Engineer: The target is a bacterial protein with a DUF4440 domain, and the binder is an antibody Fv.

Target: MPKGRIRRWYTALALALAGCAGAPTPDAPFEETLAAHIQAIQNRDLAALEATITADDELVLIFPGGQRTTTREEYLAFHREWFASDTWTMSFERVGVIEGRDFAVAMVRTLYEDVQDGVPVQSRSWLTLTFRNENGRWALFHDQNTRIP

Starting design: VH: EVQLQESGPSLVKPSQTLSLTCSVTGDSVTSEFWSWIRKFPGNKLEYMGYIHFYGSTFYHPSLKSRISITRDTSKNQYYLQLNSVTTEDTATYYCASNMGEVWGAGTTVTVSS VL: DIVLTQSPATLSVTPGDSVSLSCRASQSVERYLHWYQQKSHESPRLLIKYASTLESGIPSRFSGSGSGTDFTLSINSVETEDFGMYFCQQLYSVPKTFGGGTKLEIK

Backbone model:
Amino acid sequence: MPKGRIRRWYTALALALAGCAGAPTPDAPFEETLAAHIQAIQNRDLAALEATITADDELVLIFPGGQRTTTREEYLAFHREWFASDTWTMSFERVGVIEGRDFAVAMVRTLYEDVQDGVPVQSRSWLTLTFRNENGRWALFHDQNTRIP
Amino acid sequence: EVQLQESGPSLVKPSQTLSLTCSVTGDSVTSEFWSWIRKFPGNKLEYMGYIHFYGSTFYHPSLKSRISITRDTSKNQYYLQLNSVTTEDTATYYCASNMGEVWGAGTTVTVSS
Amino acid sequence: DIVLTQSPATLSVTPGDSVSLSCRASQSVERYLHWYQQKSHESPRLLIKYASTLESGIPSRFSGSGSGTDFTLSINSVETEDFGMYFCQQLYSVPKTFGGGTKLEIK
């Protein structure tokens, strides 16, 4: 199944050569997948989140300080632990979307809110989410967070 | 490179509060997930909790009533506070990056009268 | 809580031997299992991430395998600096938990 994951960047085209025409159209509009991804975070719903990410091993997550993780497994482990806390909320404002046939990029402004030992905590970030068309399904493969001071 | 260093008392009396500091160099305390782990006599490791880069915390359920993890961004430090200690809290305490890539040297804390 | 059982508790070997250390989980953790080394008077050092991925800077004589409930750390041709404690850790379910450790010692 996986043949060279990087070479498979556009493997959603795998059905075209045996007499099939073109790449498959995604099953849902990108805006629906983006909303599902955001709502999964707001609801701390790991299963729903997993449905919107790449099936490949590689998935890049960049933290505000510049450290990064590079695998689907790391991405899910991180969110599984984070979602176990129920004291925080996250608000999302979509700032822009660039949608092509095979790739889509969303720019989102986030507001994170929590109460830590009785003290309010707030943090704002730019969130850039990059999805690709994986055989008819929009799937996240790159997630970058940049802190807004 | 990222370096972590624990500091604090080596002896704490029962019923008192254990307070430890982790000093972070080579990275910002607000840029990562930072955790506390302890090793009991007999080589048993326990994950205690972490502080998120957003400032939220997660705690091991067995400790949730007694533990606090906080940070000070101006000093680039994060802290462990463990209330109402008993001799069962005697351990070596480590600060670490939450995914385990970087660990401090550890500090041994004995809880004894 | 997911219990990780490491075996053997102690493994005595001569430098140059090849060894395998076992970690068994009480329920599936998929591939969300790390291996650490802790030498005497040192802090833990991450060796293997996610069952089989070698951490940067770790010698290639270390390798990991397994998924689900059964995991193995292998050391091909043990060197004198390899003696010490080895711990597995699961990060599939909160709270994250560690195994009880295997002591690798010189015969």

What does the site look like?

Analyst: The target offers a helical face with charged E73, E74, R80 and E81 alongside aromatic F78 and W82, next to strands bearing F63, M90 and Y112. Numbering is sequential along each chain. All structures and binding effects here are computed, not measured.

Engineer: The starting design is our reference. Does the light-chain Y50→V, Y92→V variant retain less affinity?

Analyst: Yes, far less is predicted. Light-chain Y50 lies against the target's E73 and E74, while Y92 rests on R80 and makes a backbone hydrogen bond to it. The variant cannot be placed reliably; valines may be too short to cover those long side chains.

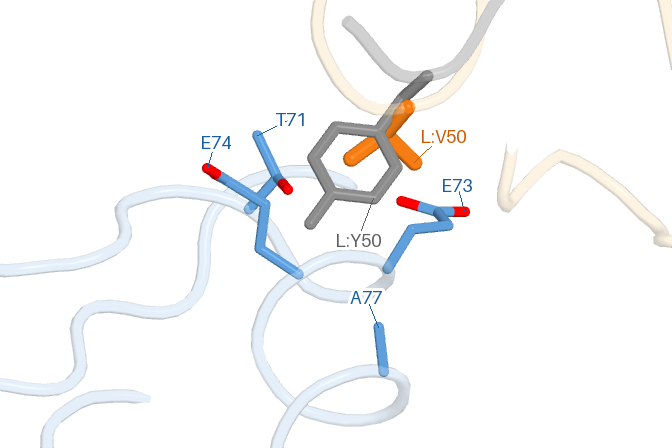
Light-chain Y50→V near target E73, E74 and A77, with the old side chain gray, the new orange and the target's residues blue. Only one of the repeated predictions is pictured each time, with dashes for its possible hydrogen bonds; a bond that most other predictions lack is treated as absent in the text.

Engineer: True or false: light-chain R31→L with Y32→I would outperform the reference.

Analyst: False, it is predicted to underperform badly. In CDR-L1, R31 forms a salt bridge with target E73, and Y32 covers E73 and A77. No dependable binding mode emerges, perhaps because aliphatic replacements offer neither the charge nor the flat ring.

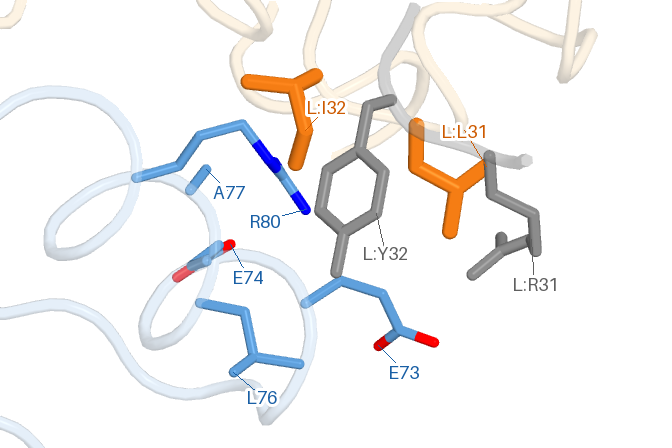
Light-chain R31→L and Y32→I near target E73, A77 and R80.

Engineer: Will the target be bound less tightly after heavy-chain N98→Y and M99→W?

Analyst: No, more tightly, according to the prediction. In CDR-H3, Y98 keeps the asparagine's hydrogen bond to target E81 and adds packing against it. W99 touches F78, as methionine did, and also reaches T69. The extra surface plausibly outweighs losses elsewhere, including heavy-chain Y47's hydrogen bond to E81. Both mutations enter the reference.

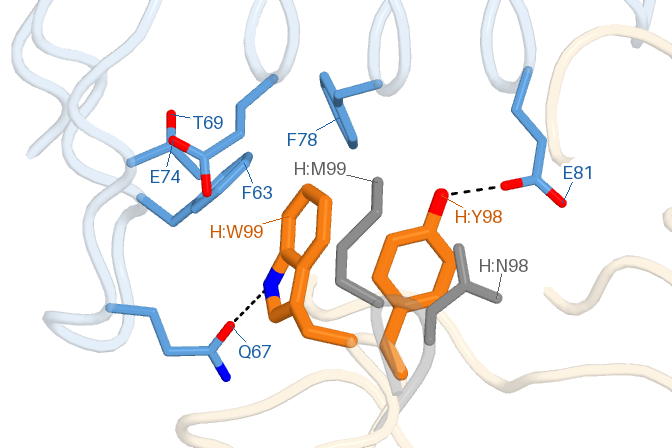
Heavy-chain N98→Y and M99→W near target T69, F78 and E81.

Engineer: Do heavy-chain Y54→F and S56→L, with light-chain Y50→F and Y92→W, reduce affinity?

Analyst: Yes, predicted affinity drops sharply. Heavy-chain S56 hydrogen-bonds to target Y112 and D114, whereas leucine offers only packing, and F54 trades M90 for P64. The light-chain rings keep their partners, but heavy-chain T30 loses its backbone bond to R147. Lost polar contacts may be the cost.

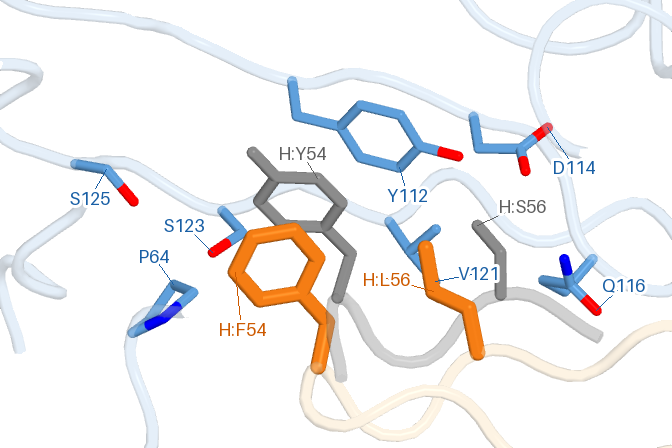
Heavy-chain Y54→F and S56→L near target P64, Y112, D114 and S123.

Engineer: Does heavy-chain S56→L with light-chain L91→N make the binder stick better?

Analyst: No, modelled binding is much worse, with no trustworthy placement. Light-chain L91 only grazes target A77 in the reference, so suspicion falls again on removing the heavy-chain serine's hydroxyl, though that mutation is not isolated.

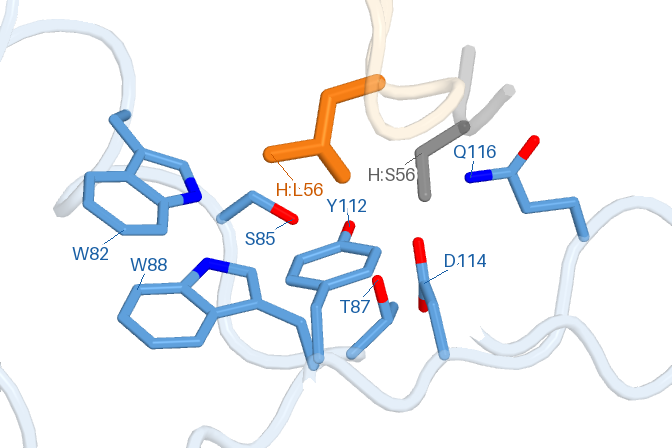
Heavy-chain S56→L near target Y112, D114 and Q116.

Engineer: Evaluate the effect of heavy-chain Y54→F and W99→M on affinity.

Analyst: Computed affinity decreases greatly. Y54 nestles against target M90, Y112 and S123, and W99 against T69 and F78. The variant's position is uncertain, but both side chains shrink and lose a hydrogen-bond donor, which may loosen the fit.

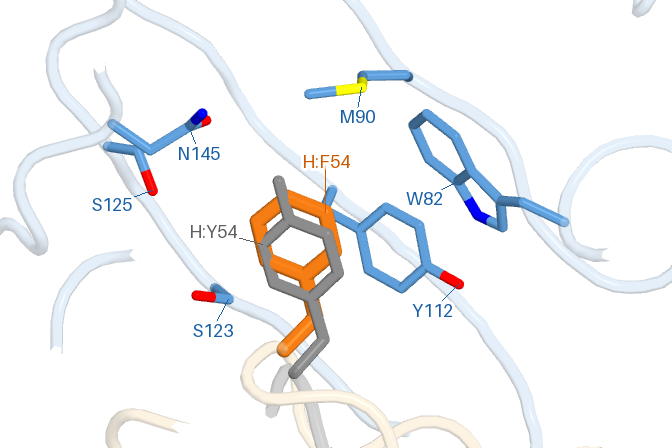
Heavy-chain Y54→F near target W82, M90, Y112 and S123.

Engineer: Does the heavy-chain E32→Y, H52→D, Y54→S, W99→M variant retain less affinity?

Analyst: Yes, it is predicted to retain less. Y32 keeps the contact with target Q67, but D52 leaves F78 and just brushes Y112. S54 holds Y112 while giving up M90 and S123, and M99 scarcely reaches Q67 and T69. Removing large rings probably leaves hydrophobic surface uncovered.

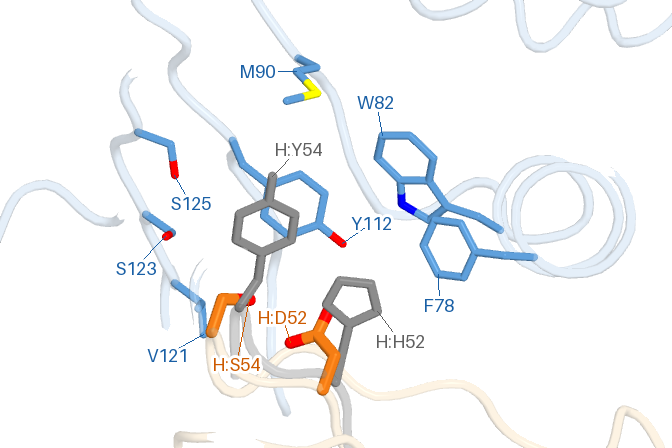
Heavy-chain H52→D and Y54→S near target F78, M90, Y112 and S123.

Engineer: True or false: heavy-chain E32→Y and Y54→D, with light-chain T53→E and K96→A, would outperform the reference.

Analyst: False, it is expected to fall far short, and no convincing complex forms. Light-chain T53 has no stable contact to lose, but alanine cannot reproduce K96's salt bridge to target E81. Heavy-chain D54 would also put a charge where a ring meets M90 and Y112.

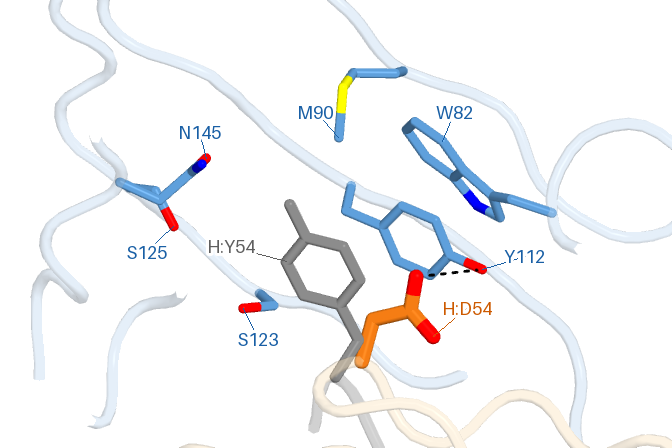
Heavy-chain Y54→D near target W82, M90 and Y112.

Engineer: Will the target be bound less tightly after heavy-chain W99→Q and light-chain E30→D, Y32→H and Y50→R?

Analyst: Yes, much less tightly in the prediction, which settles on no clear arrangement. Light-chain E30 is marginal at target R80, but the other mutations replace rings covering T69, F78, E73, E74 and A77. Arginine near glutamates sounds attractive, yet any benefit fails to rescue this combination.

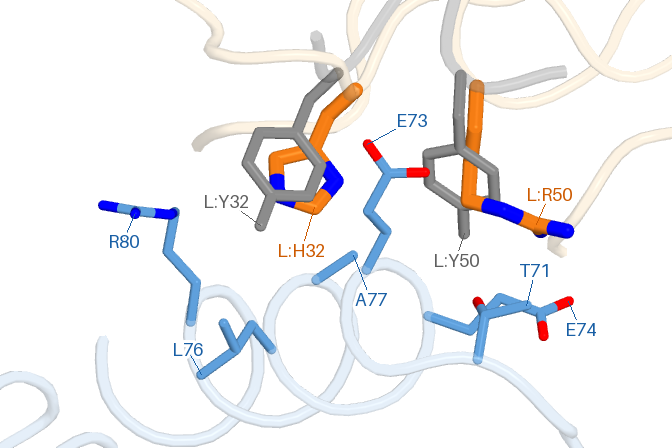
Light-chain Y32→H and Y50→R, overlaid on the reference pose, near target E73, E74 and A77.

Engineer: Do heavy-chain F58→L and light-chain K96→R reduce affinity?

Analyst: No, predicted affinity increases. Heavy-chain position 58 shifts from target W82 and S85 to E81, and light-chain R96 preserves the salt bridge to E81. Heavy-chain Y98 gains F78 and W99 gains A77, although T30's backbone bond to R147 goes. CDR-H3 may sit more snugly. The reference takes both mutations.

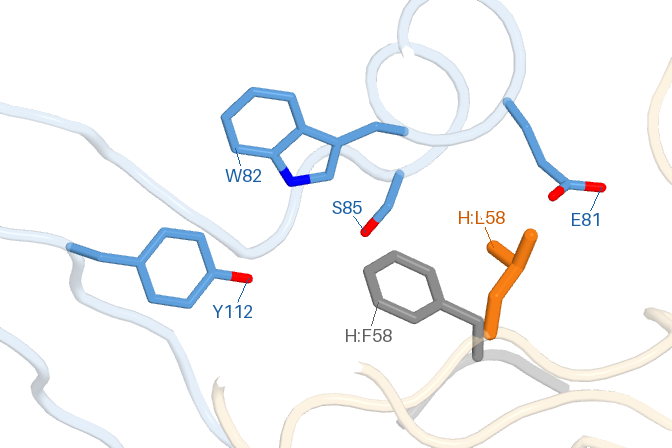
Heavy-chain F58→L near target E81, W82 and S85.

Engineer: Do heavy-chain Y50→E and Y59→R, with light-chain Y32→F and Y50→R, make the binder stick better?

Analyst: No, they make predicted binding far worse and leave the placement unresolved. Heavy-chain Y50 rests against target E81, which could repel a glutamate, and Y59 hydrogen-bonds to Q116 and D117. Both light-chain tyrosines touch A77, with Y50 also covering E73 and E74. Any of these changes could contribute.

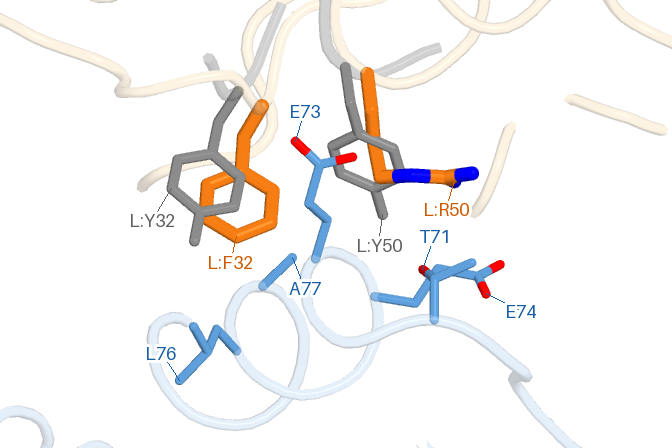
Light-chain Y32→F and Y50→R, overlaid on the reference pose, near target E73, E74 and A77.

Engineer: Evaluate the effect of heavy-chain F33→Q and H52→E on affinity.

Analyst: Modelled affinity decreases. E52 gains hydrogen bonds to target W82 and Y112, where histidine only skims W82. However, Q33 keeps F78 but loses F63, and heavy-chain S56 loses its hold on Y112. The new bonds apparently do not compensate.

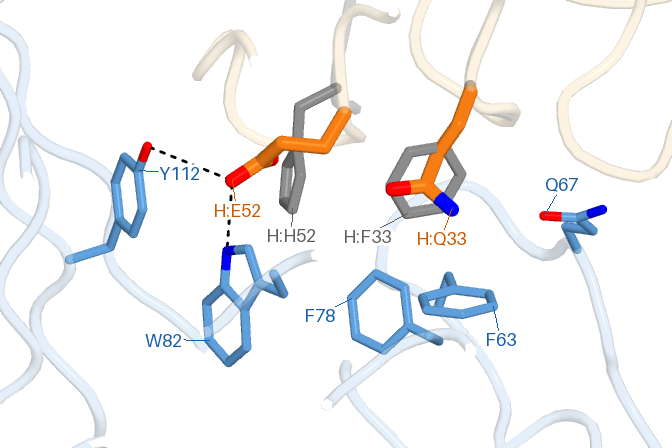
Heavy-chain F33→Q and H52→E near target F63, F78, W82 and Y112.

Engineer: Does the heavy-chain F53→W, light-chain R96→Y variant retain less affinity?

Analyst: Yes, far less is expected, and its docking is unreliable. Heavy-chain F53 fits against target F63 and P64, where tryptophan might be crowded. Tyrosine at light-chain 96 also removes the positive partner of E81.

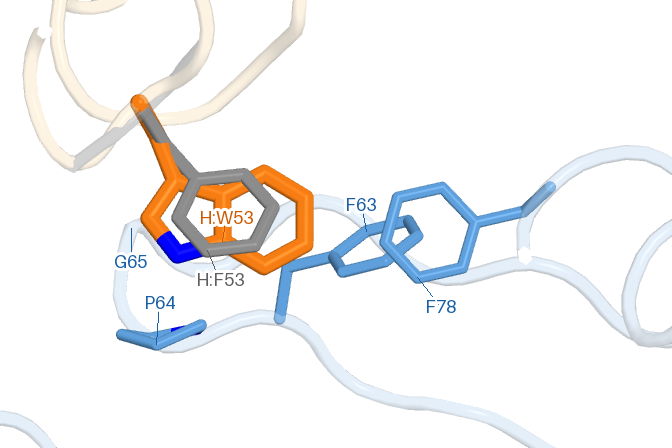
Heavy-chain F53→W, overlaid on the reference pose, near target F63, P64 and F78.

Engineer: True or false: heavy-chain E32→D, F33→M, H52→D and Y54→W would outperform the reference.

Analyst: True, it is predicted to outperform it. D32 keeps target Q67, M33 keeps both F63 and F78, and D52 remains peripheral. W54 exchanges P64 for W82 while retaining M90, Y112 and S123, and heavy-chain F53 regains F78. The larger ring plausibly fills this patch better, though no variant tests it alone. All four mutations are kept.

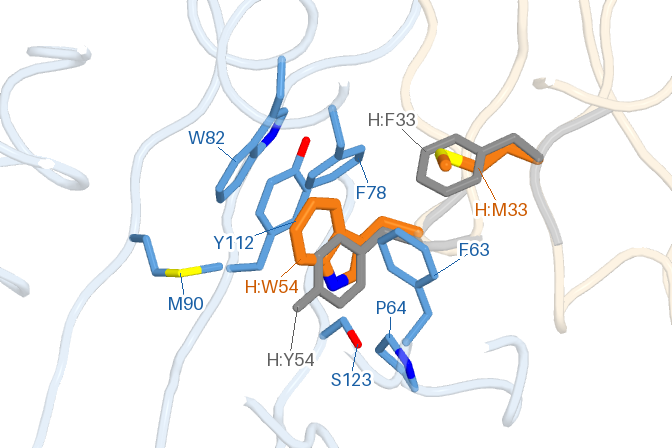
Heavy-chain F33→M and Y54→W near target F63, F78, W82, M90 and Y112.

Engineer: Which design is best overall?

Analyst: That last variant, with a confidently modelled interface and far better predicted binding than the start. It carries heavy-chain E32→D, F33→M, H52→D, Y54→W, F58→L, N98→Y and M99→W, plus light-chain K96→R.

Final design: VH: EVQLQESGPSLVKPSQTLSLTCSVTGDSVTSDMWSWIRKFPGNKLEYMGYIDFWGSTLYHPSLKSRISITRDTSKNQYYLQLNSVTTEDTATYYCASYWGEVWGAGTTVTVSS VL: DIVLTQSPATLSVTPGDSVSLSCRASQSVERYLHWYQQKSHESPRLLIKYASTLESGIPSRFSGSGSGTDFTLSINSVETEDFGMYFCQQLYSVPRTFGGGTKLEIK

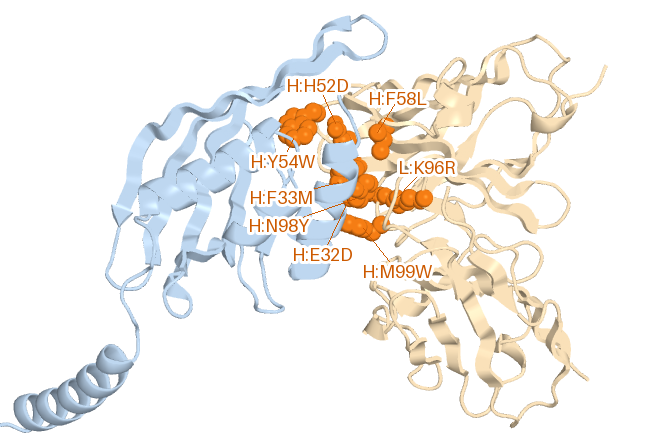
The whole final complex, with the target pale blue, the binder pale orange and side chains that differ from the start as orange spheres.

Engineer: What does this target want from a binder?

Analyst: The predictions favor large heavy-chain rings: tryptophan at 54 against target W82, M90 and Y112, tyrosine at 98 against F78 and E81, and tryptophan at 99 against T69, A77 and F78. They also favor hydrophobic side chains at heavy-chain 33 and 53 over F63 and F78, and a small hydroxyl at 56 for Y112 and D114.

On the light chain, they favor positive charges at 31 and 96 for target E73 and E81, and tyrosines at 32, 50 and 92 along the helical face.

Since mutations come in groups, the cautions are inferences: avoid shrinking the rings at heavy-chain 54 and 99, replacing heavy-chain S56 with a greasy residue, stripping the light-chain tyrosines, or leaving target E81 without a positive partner.